# Exploring an antibody interface with an LXG domain

The surface covered by this antibody Fv was almost entirely helical, a stretch of an LXG domain-containing protein from Ligilactobacillus where hydrophobic side chains lay among amides and charged groups. All structures and outcomes here were computed, so each change in binding was a prediction rather than a measurement.

The target sequence: MRRVNVNQYLGAINNVLDSTQKMSAKMDPYFNIFRSALNDDEEIEAEDYQATQVSFGEGVKQYQTNLTTLEKAQAPAQLIGVHRNLIAHYREFVKGCEAMNASIDYQDHQVDRKQFDAAEKAQETAMDKVNRSVQKIIRGLHLA

The starting antibody: VH: EVQLQESGPSLVKPSQTLSLTCSVTGDPSLLDAWSWIRKFPGNKLEYMGYISFSGNTDYHPSLKSRISITRDTSKNQYYLQLNSVTTEDTATYYCASKNLDVWGAGTTVTVSS VL: DIVLTQSPATLSVTPGDSVSLSCRASQSIKKFLHWYQQKSHESPRLLIKYAKVRESGIPSRFSGSGSGTDFTLSINSVETEDFGMYFCQQSVTDVLTFGGGTKLEIK

Modelled complex:
């Protein structure tokens, strides 16, 4: 019973980590196009707005699915508190991704720079906390 | 900031297994994945494969019959094994982040009798 | 596999010259092209990602351009520290491939 529950729990965590990594890699080119253009005060091509809209839309949907996976995962009793923190931090990451997507006006080809910058920082801060929460979970499983 | 360091033997005999270790230090993200790349004499670079923290691997098709990448997450160490080496496997071996934006110093391996 | 062809193989220049290095892909890789510098006895260093995005800490004399199949790395006013090997690399597929390199050497 204990090993089955731990394996199912670790499986859910690993699925979220792998899915987050893969989707982030797919979105990274478009993030860098926008970040570079904003830093250099350059225009962003219409083709890049269109491709970014598709990529960021898919990204937000995938991250929302990952959050649901974490919310449904059954943590071992001694890790319930840490798992709740992980959920809260991943939710912050999803909100940061949604805010960044909302900072881009795909119709008028404009970017709210202040919102884009704030969303980037929010995502980075949330993901650092996600990483630390997962590290605590892994350490806790070795001590259980 | 993440730092990578390769270690292992500098000389391996033909038909043996080449075994290398990548030690990851600093503050790596669990979302990071780690790659092995080699550089042949003559400056040709070859991507060999990667491993994620969860243990998922992907190998270059030309190597998949001989290569194994494994990890020990408690040590933040990642291991390359390349079986049945020949002199054509003589190269400098690097570990790097999957995006190839952070590289280790490299370790030169000579395959010779 | 996607083949990347770099030209010229060697480029001999005097410090202060401006140069361009070419990378051509066997099929479209969109903007998924990256440039690396490797000096003697050092590991590769990422210079430019996604065709034109300069990596943090890379001097502004380095710039990248292109999309699709034809890409260029430009160095405006080469400095003595710039001599070495330059490689392009594509990331459109999971099987990453590198160009054969261009050696930038002092004339």

Antibody residues are marked HC for heavy chain or LC for light chain, and unmarked residues belong to the target. Numbering runs sequentially along each chain.

At the outset, HC CDR1 lay against Leu17, Thr20, Met127 and Val134, while HC CDR2 hydrogen-bonded to Asp18. The LC covered Asp28, Pro29 and Asn32. This design was the current lead until a mutant outperformed it.

## Threonine in place of HC Ala33

This CDR1 substitution was predicted to be helpful. Alanine had only grazed Gln21, whereas threonine packed against it, probably filling a small gap. The mutant became the current lead.

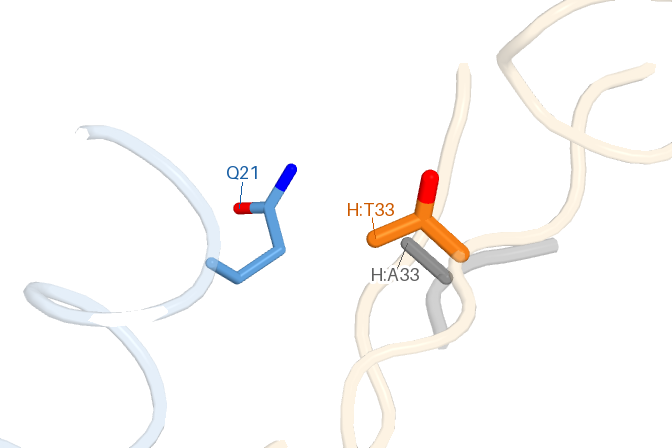
Threonine (orange) in place of HC Ala33 (gray), beside the target's Gln21 (blue). These views use one predicted model apiece and draw its polar contacts as dashes; the text goes by what most predictions agree on, which may be fewer bonds.

## Methionine in place of LC Phe32

Methionine at this CDR1 position was predicted to be harmless, though no better. Both side chains rested on Pro29, suggesting that this contact did not require an aromatic ring. The current lead kept phenylalanine.

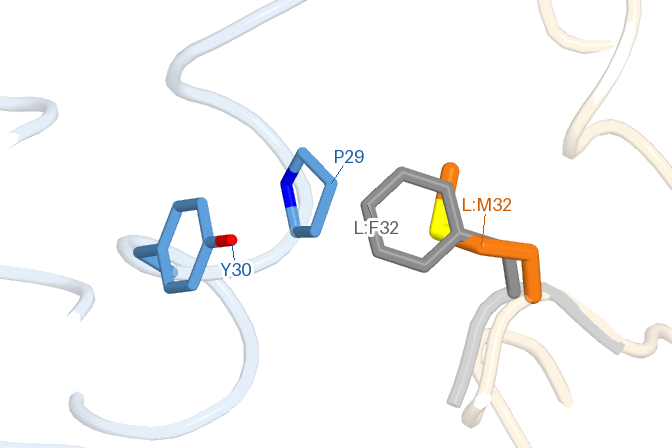
Methionine in place of LC Phe32, with Pro29 and Tyr30.

## Tyrosine in place of HC Lys98

The modelled interface deteriorated with tyrosine in CDR3. Lysine had scarcely reached Gln21, and tyrosine packed on Ala25 instead. That added contact did not explain the decline, and the mutant was set aside.

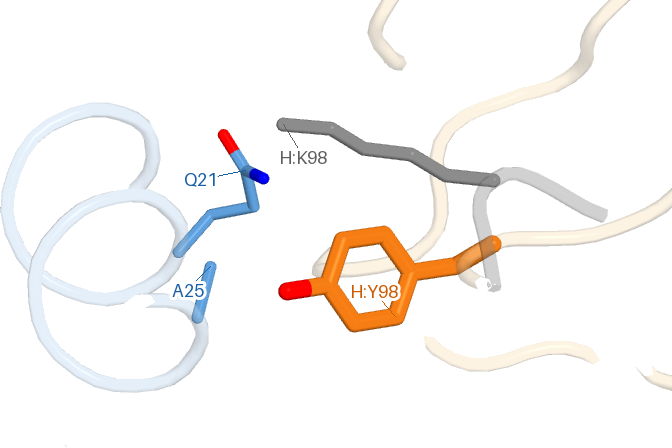
Tyrosine in place of HC Lys98, with Gln21 and Ala25.

## Arginine in place of LC Tyr50

This CDR2 substitution was predicted to destabilize the complex severely. Tyrosine had hydrogen-bonded to Asp28 and packed against Asp28, Pro29 and Asn32, but the mutant could not be placed reliably. A positive charge might seem suited to an aspartate, yet it apparently could not replace the ring and its hydroxyl. Tyrosine stayed.

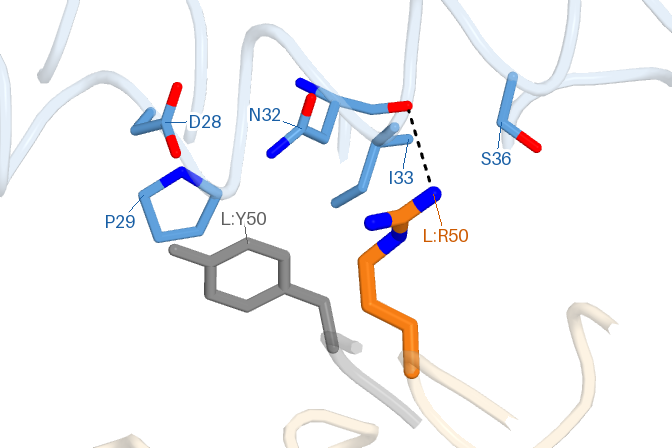
Arginine in place of LC Tyr50, with Asp28, Pro29, Asn32, Ile33 and Ser36.

## Aspartate in place of HC Lys98

Reversing this charge was predicted to diminish binding. Like lysine, aspartate merely brushed Gln21. Elsewhere, Asn131 lost its hydrogen bond to the HC Leu30 backbone and gained one to HC Ser29. Since tyrosine also fared worse, lysine may have supported the loops indirectly, and it was retained.

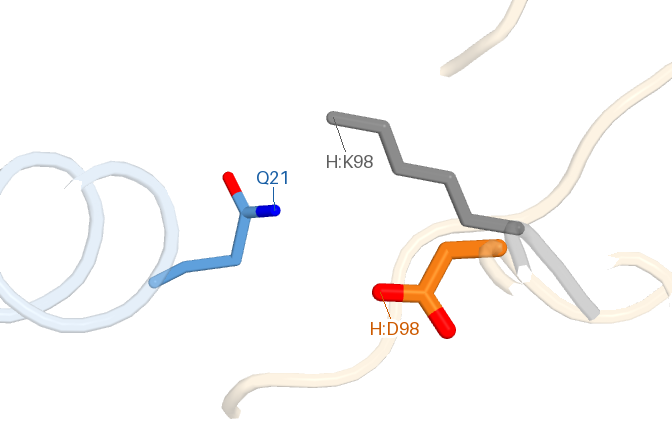
Aspartate in place of HC Lys98, near Gln21.

## Phenylalanine in place of LC Tyr50

This mutant was predicted to be harmful and was dropped. The ring still packed on Pro29 and Asn32, but without the hydroxyl it lost its hydrogen bond and packing with Asp28. The LC Lys31 salt bridge to Glu45 and the LC Lys49 hydrogen bond to Asn32 also disappeared. The hydroxyl thus seemed to help position the light chain.

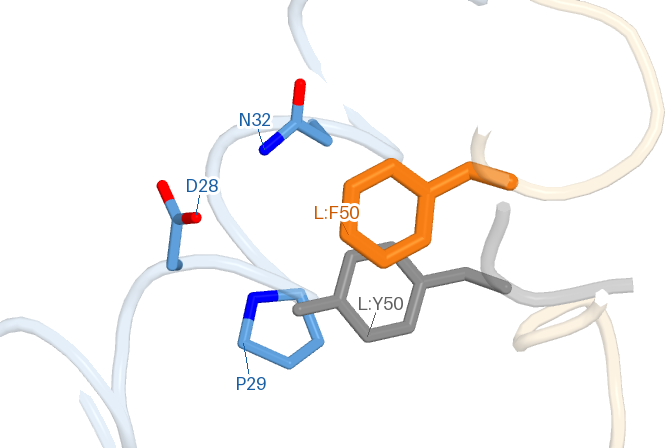
Phenylalanine in place of LC Tyr50, with Asp28, Pro29 and Asn32.

## Arginine in place of HC Ser54

The modelled interface deteriorated sharply with arginine in CDR2. Serine had packed on Asn14 and hydrogen-bonded to Asp18. Arginine kept the packing and formed a salt bridge with Asp18, but the antibody shifted. HC CDR1 gained a backbone hydrogen bond to Gln21 while losing one to Asn131, along with packing on Thr20 and by HC Thr33 on Gln21. The salt bridge probably cost too much room, so the current lead stood.

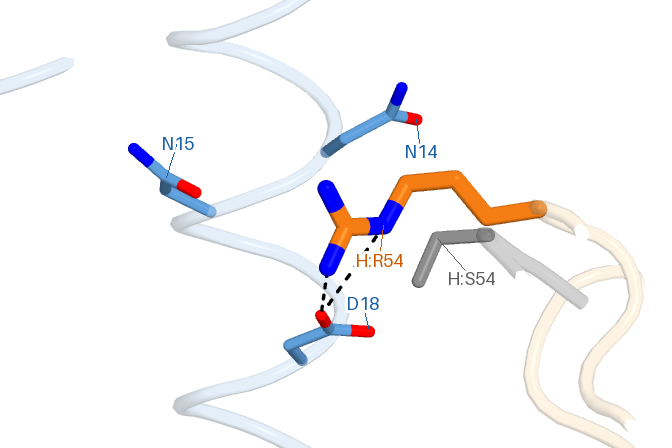
Arginine in place of HC Ser54, with Asn14, Asn15 and Asp18.

## Glutamine in place of HC Thr33

Glutamine here was predicted to diminish binding. It packed on Gln21 as threonine had and even added a hydrogen bond, although LC Lys31 lost its salt bridge to Glu45. The contacts gave no clear explanation, but fixing a long, flexible side chain may have cost more than the bond returned. Threonine remained.

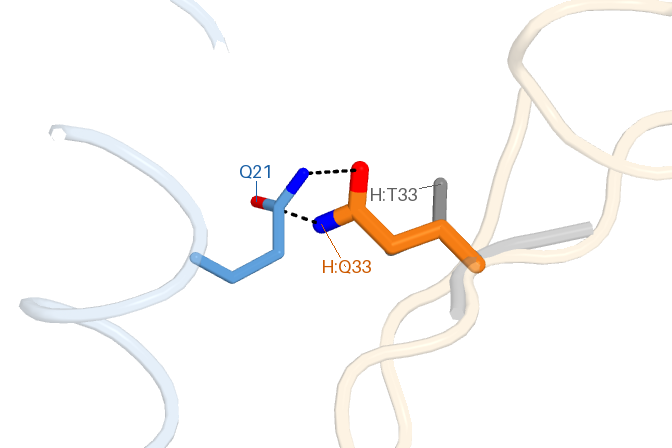
Glutamine in place of HC Thr33, beside Gln21.

## Valine in place of HC Phe53

This CDR2 substitution was predicted to destabilize the complex. In the current lead, phenylalanine made only glancing contact with Leu17, whereas valine packed on both Leu17 and Gln21. The extra contacts left the result unexplained, and valine was not adopted.

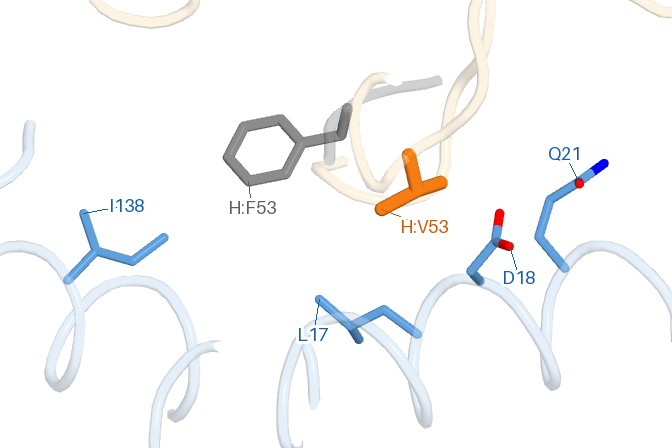
Valine in place of HC Phe53, with Leu17, Asp18, Gln21 and Ile138.

## Serine in place of HC Leu30

Serine in CDR1 was predicted to be very harmful. It kept the backbone hydrogen bond to Asn131 and added another, but gave up leucine's packing on Asn131, Val134 and Gln135. Contacts with Thr20, Gln21 and Ser36 also faded, despite gains elsewhere, including a salt bridge from LC Lys52 to Asp48. Polar bonds seemed a poor trade for hydrophobic packing here, and the mutant was discarded.

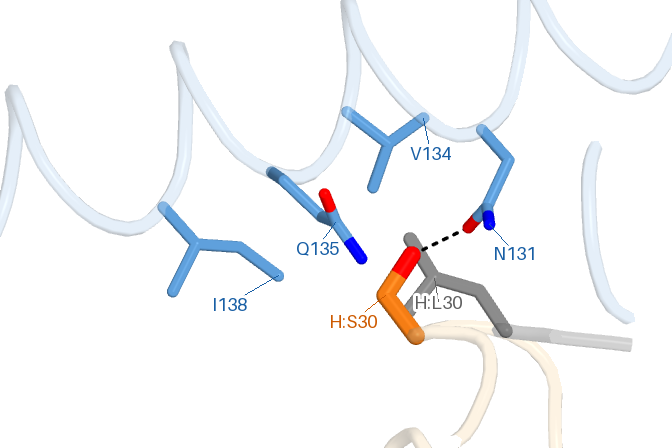
Serine in place of HC Leu30, with Asn131, Val134, Gln135 and Ile138.

## Histidine in place of HC Ser54

With histidine, the modelled interface deteriorated. The ring packed against Asn14 and Asp18 but lacked serine's hydrogen bond to Asp18. A small hydroxyl-bearing side chain appeared to fit better, and serine was kept.

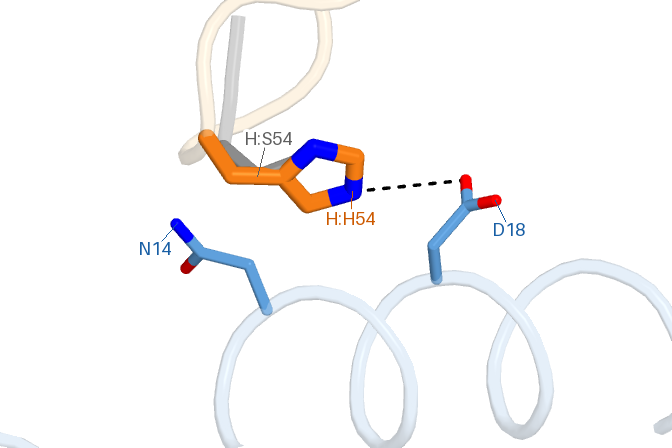
Histidine in place of HC Ser54, with Asn14 and Asp18.

## Arginine in place of HC Leu31

This CDR1 mutant was predicted to diminish binding drastically. Leucine had nestled among Leu17, Thr20, Gln21 and Met127, and with arginine no dependable binding arrangement emerged. Burying a charge in that largely nonpolar site was probably too costly. The current lead was unchanged.

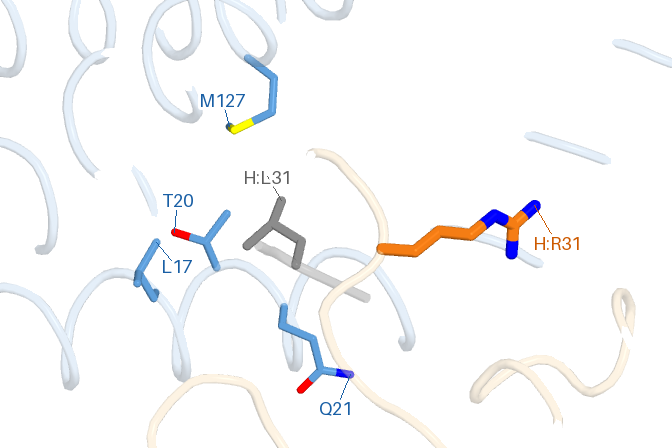
Arginine in place of HC Leu31, laid onto the earlier design's pose, with Leu17, Thr20, Gln21 and Met127.

## Lysine in place of HC Leu30

Lysine was predicted to destabilize the complex greatly and was rejected. Where leucine had packed on Asn131, Val134 and Gln135, the mutant offered no trustworthy pose. Together with serine, it suggested that the patch around Val134 preferred a hydrophobic partner.

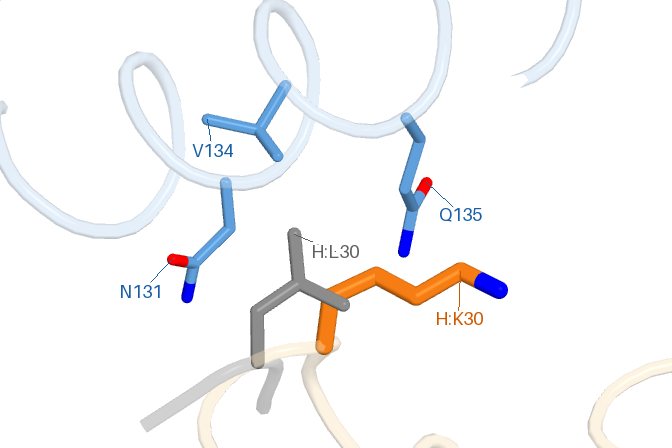
Lysine in place of HC Leu30, with Asn131, Val134 and Gln135.

## Lysine in place of HC Phe53

This substitution was predicted to be harmful. Phenylalanine's light touch on Leu17 gave way to no lasting contact at all. The LC gained packing on Lys26 and Ile33, but HC CDR1 lost its backbone bond to Asn131 and packing on Thr20 and Gln21. Given that valine also did worse, the ring may have helped brace the neighboring loop, and it stayed.

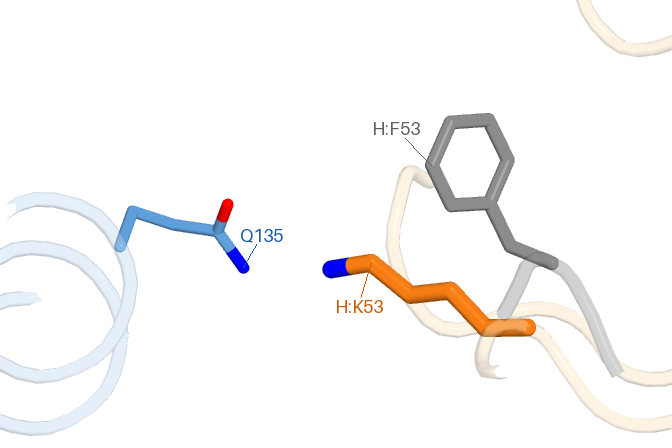
Lysine in place of HC Phe53, near Gln135, with the old binder laid onto the new pose.

## Lysine in place of HC Ser54

Here the modelled interface deteriorated badly. Lysine packed on Asp18 without serine's hydrogen bond or its contact with Asn14. The antibody shifted, loosening HC CDR1 from Asn131 and Thr20. Arginine, histidine and lysine had each fared worse than serine, pointing to limited space, and this mutant too was left behind.

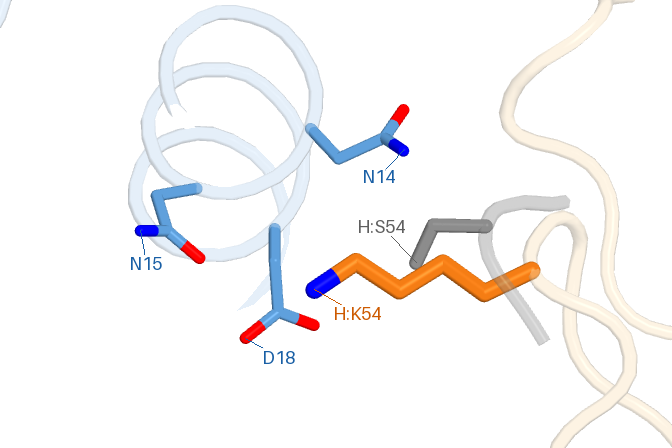
Lysine in place of HC Ser54, with Asn14, Asn15 and Asp18.

## Valine in place of HC Leu30

Valine was predicted to boost binding. It preserved the backbone bond to Asn131 and the packing on Asn131 and Val134, while exchanging Gln135 for Leu17. The compact hydrophobic side chain seemed to fit better between Leu17 and Val134. Although LC Lys31 lost its salt bridge to Glu45, this mutant became the current lead.

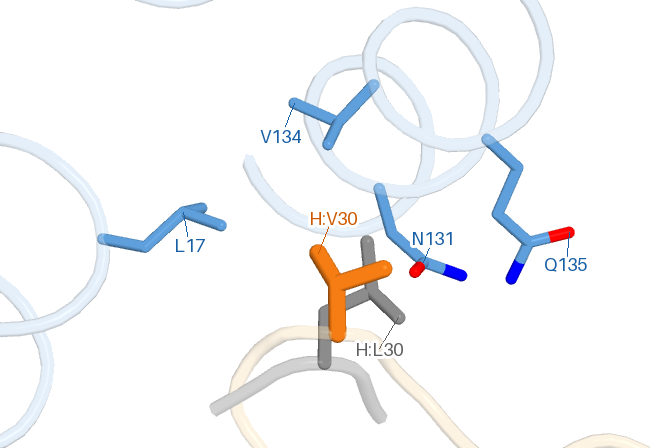
Valine in place of HC Leu30, with Leu17, Asn131, Val134 and Gln135.

## Phenylalanine in place of HC Leu31

This substitution was predicted to stabilize the complex. Phenylalanine retained leucine's contacts with Leu17, Thr20 and Met127 and also reached Val130, while HC Phe53 settled against Leu17. The larger ring probably filled the nonpolar site more completely, and it was carried forward.

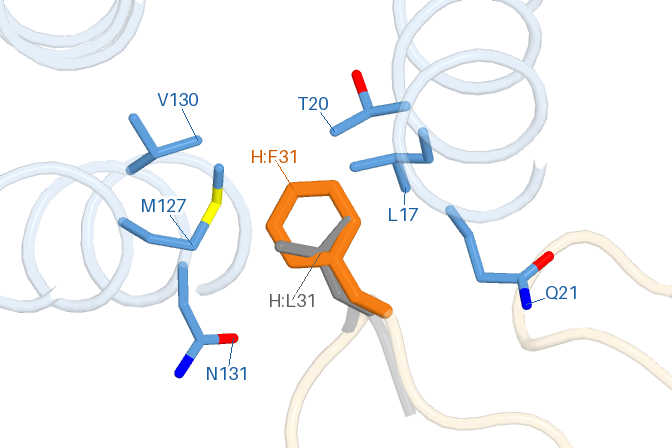
Phenylalanine in place of HC Leu31, with Leu17, Thr20, Gln21, Met127, Val130 and Asn131.

## What the target wanted from a binder

The best design combined HC Val30, HC Phe31 and HC Thr33. It was predicted to bind far better than the starting antibody, with a confidently modelled interface.

Its sequence: VH: EVQLQESGPSLVKPSQTLSLTCSVTGDPSVFDTWSWIRKFPGNKLEYMGYISFSGNTDYHPSLKSRISITRDTSKNQYYLQLNSVTTEDTATYYCASKNLDVWGAGTTVTVSS VL: DIVLTQSPATLSVTPGDSVSLSCRASQSIKKFLHWYQQKSHESPRLLIKYAKVRESGIPSRFSGSGSGTDFTLSINSVETEDFGMYFCQQSVTDVLTFGGGTKLEIK

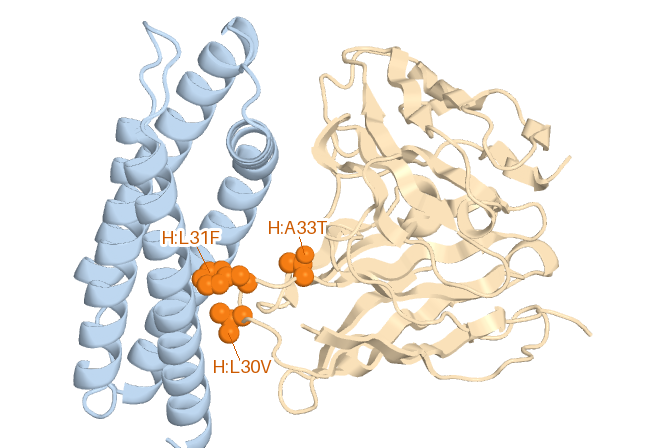
The final complex, with the target pale blue, the binder pale orange and the side chains that differ from the start as orange spheres.

The predictions favored hydrophobic packing on the patch formed by Leu17, Met127, Val130 and Val134. That meant compact valine at HC position 30, with its backbone bonded to Asn131, and an aromatic ring at HC position 31. Threonine at HC position 33 fitted against Gln21, and HC Phe53 covered Leu17 and Ile138.

Around that core, they favored hydrogen bonds to the target's aspartates. Small HC Ser54 joined HC Ser52 and HC Asn56 at Asp18, and LC Tyr50 offered its hydroxyl to Asp28 and its ring to Pro29 and Asn32. LC position 32 accepted either phenylalanine or methionine. Salt bridges from HC Asp27 to Arg132 and LC Lys31 to Asp48 were present but never tested directly.

The predictions argued against positive charges at HC positions 30, 31 and 53, serine at HC position 30, bulk at HC position 54, and the replacements tried for LC Tyr50 and HC Lys98. An added hydrogen bond or salt bridge was not enough when it came at the expense of the surrounding fit.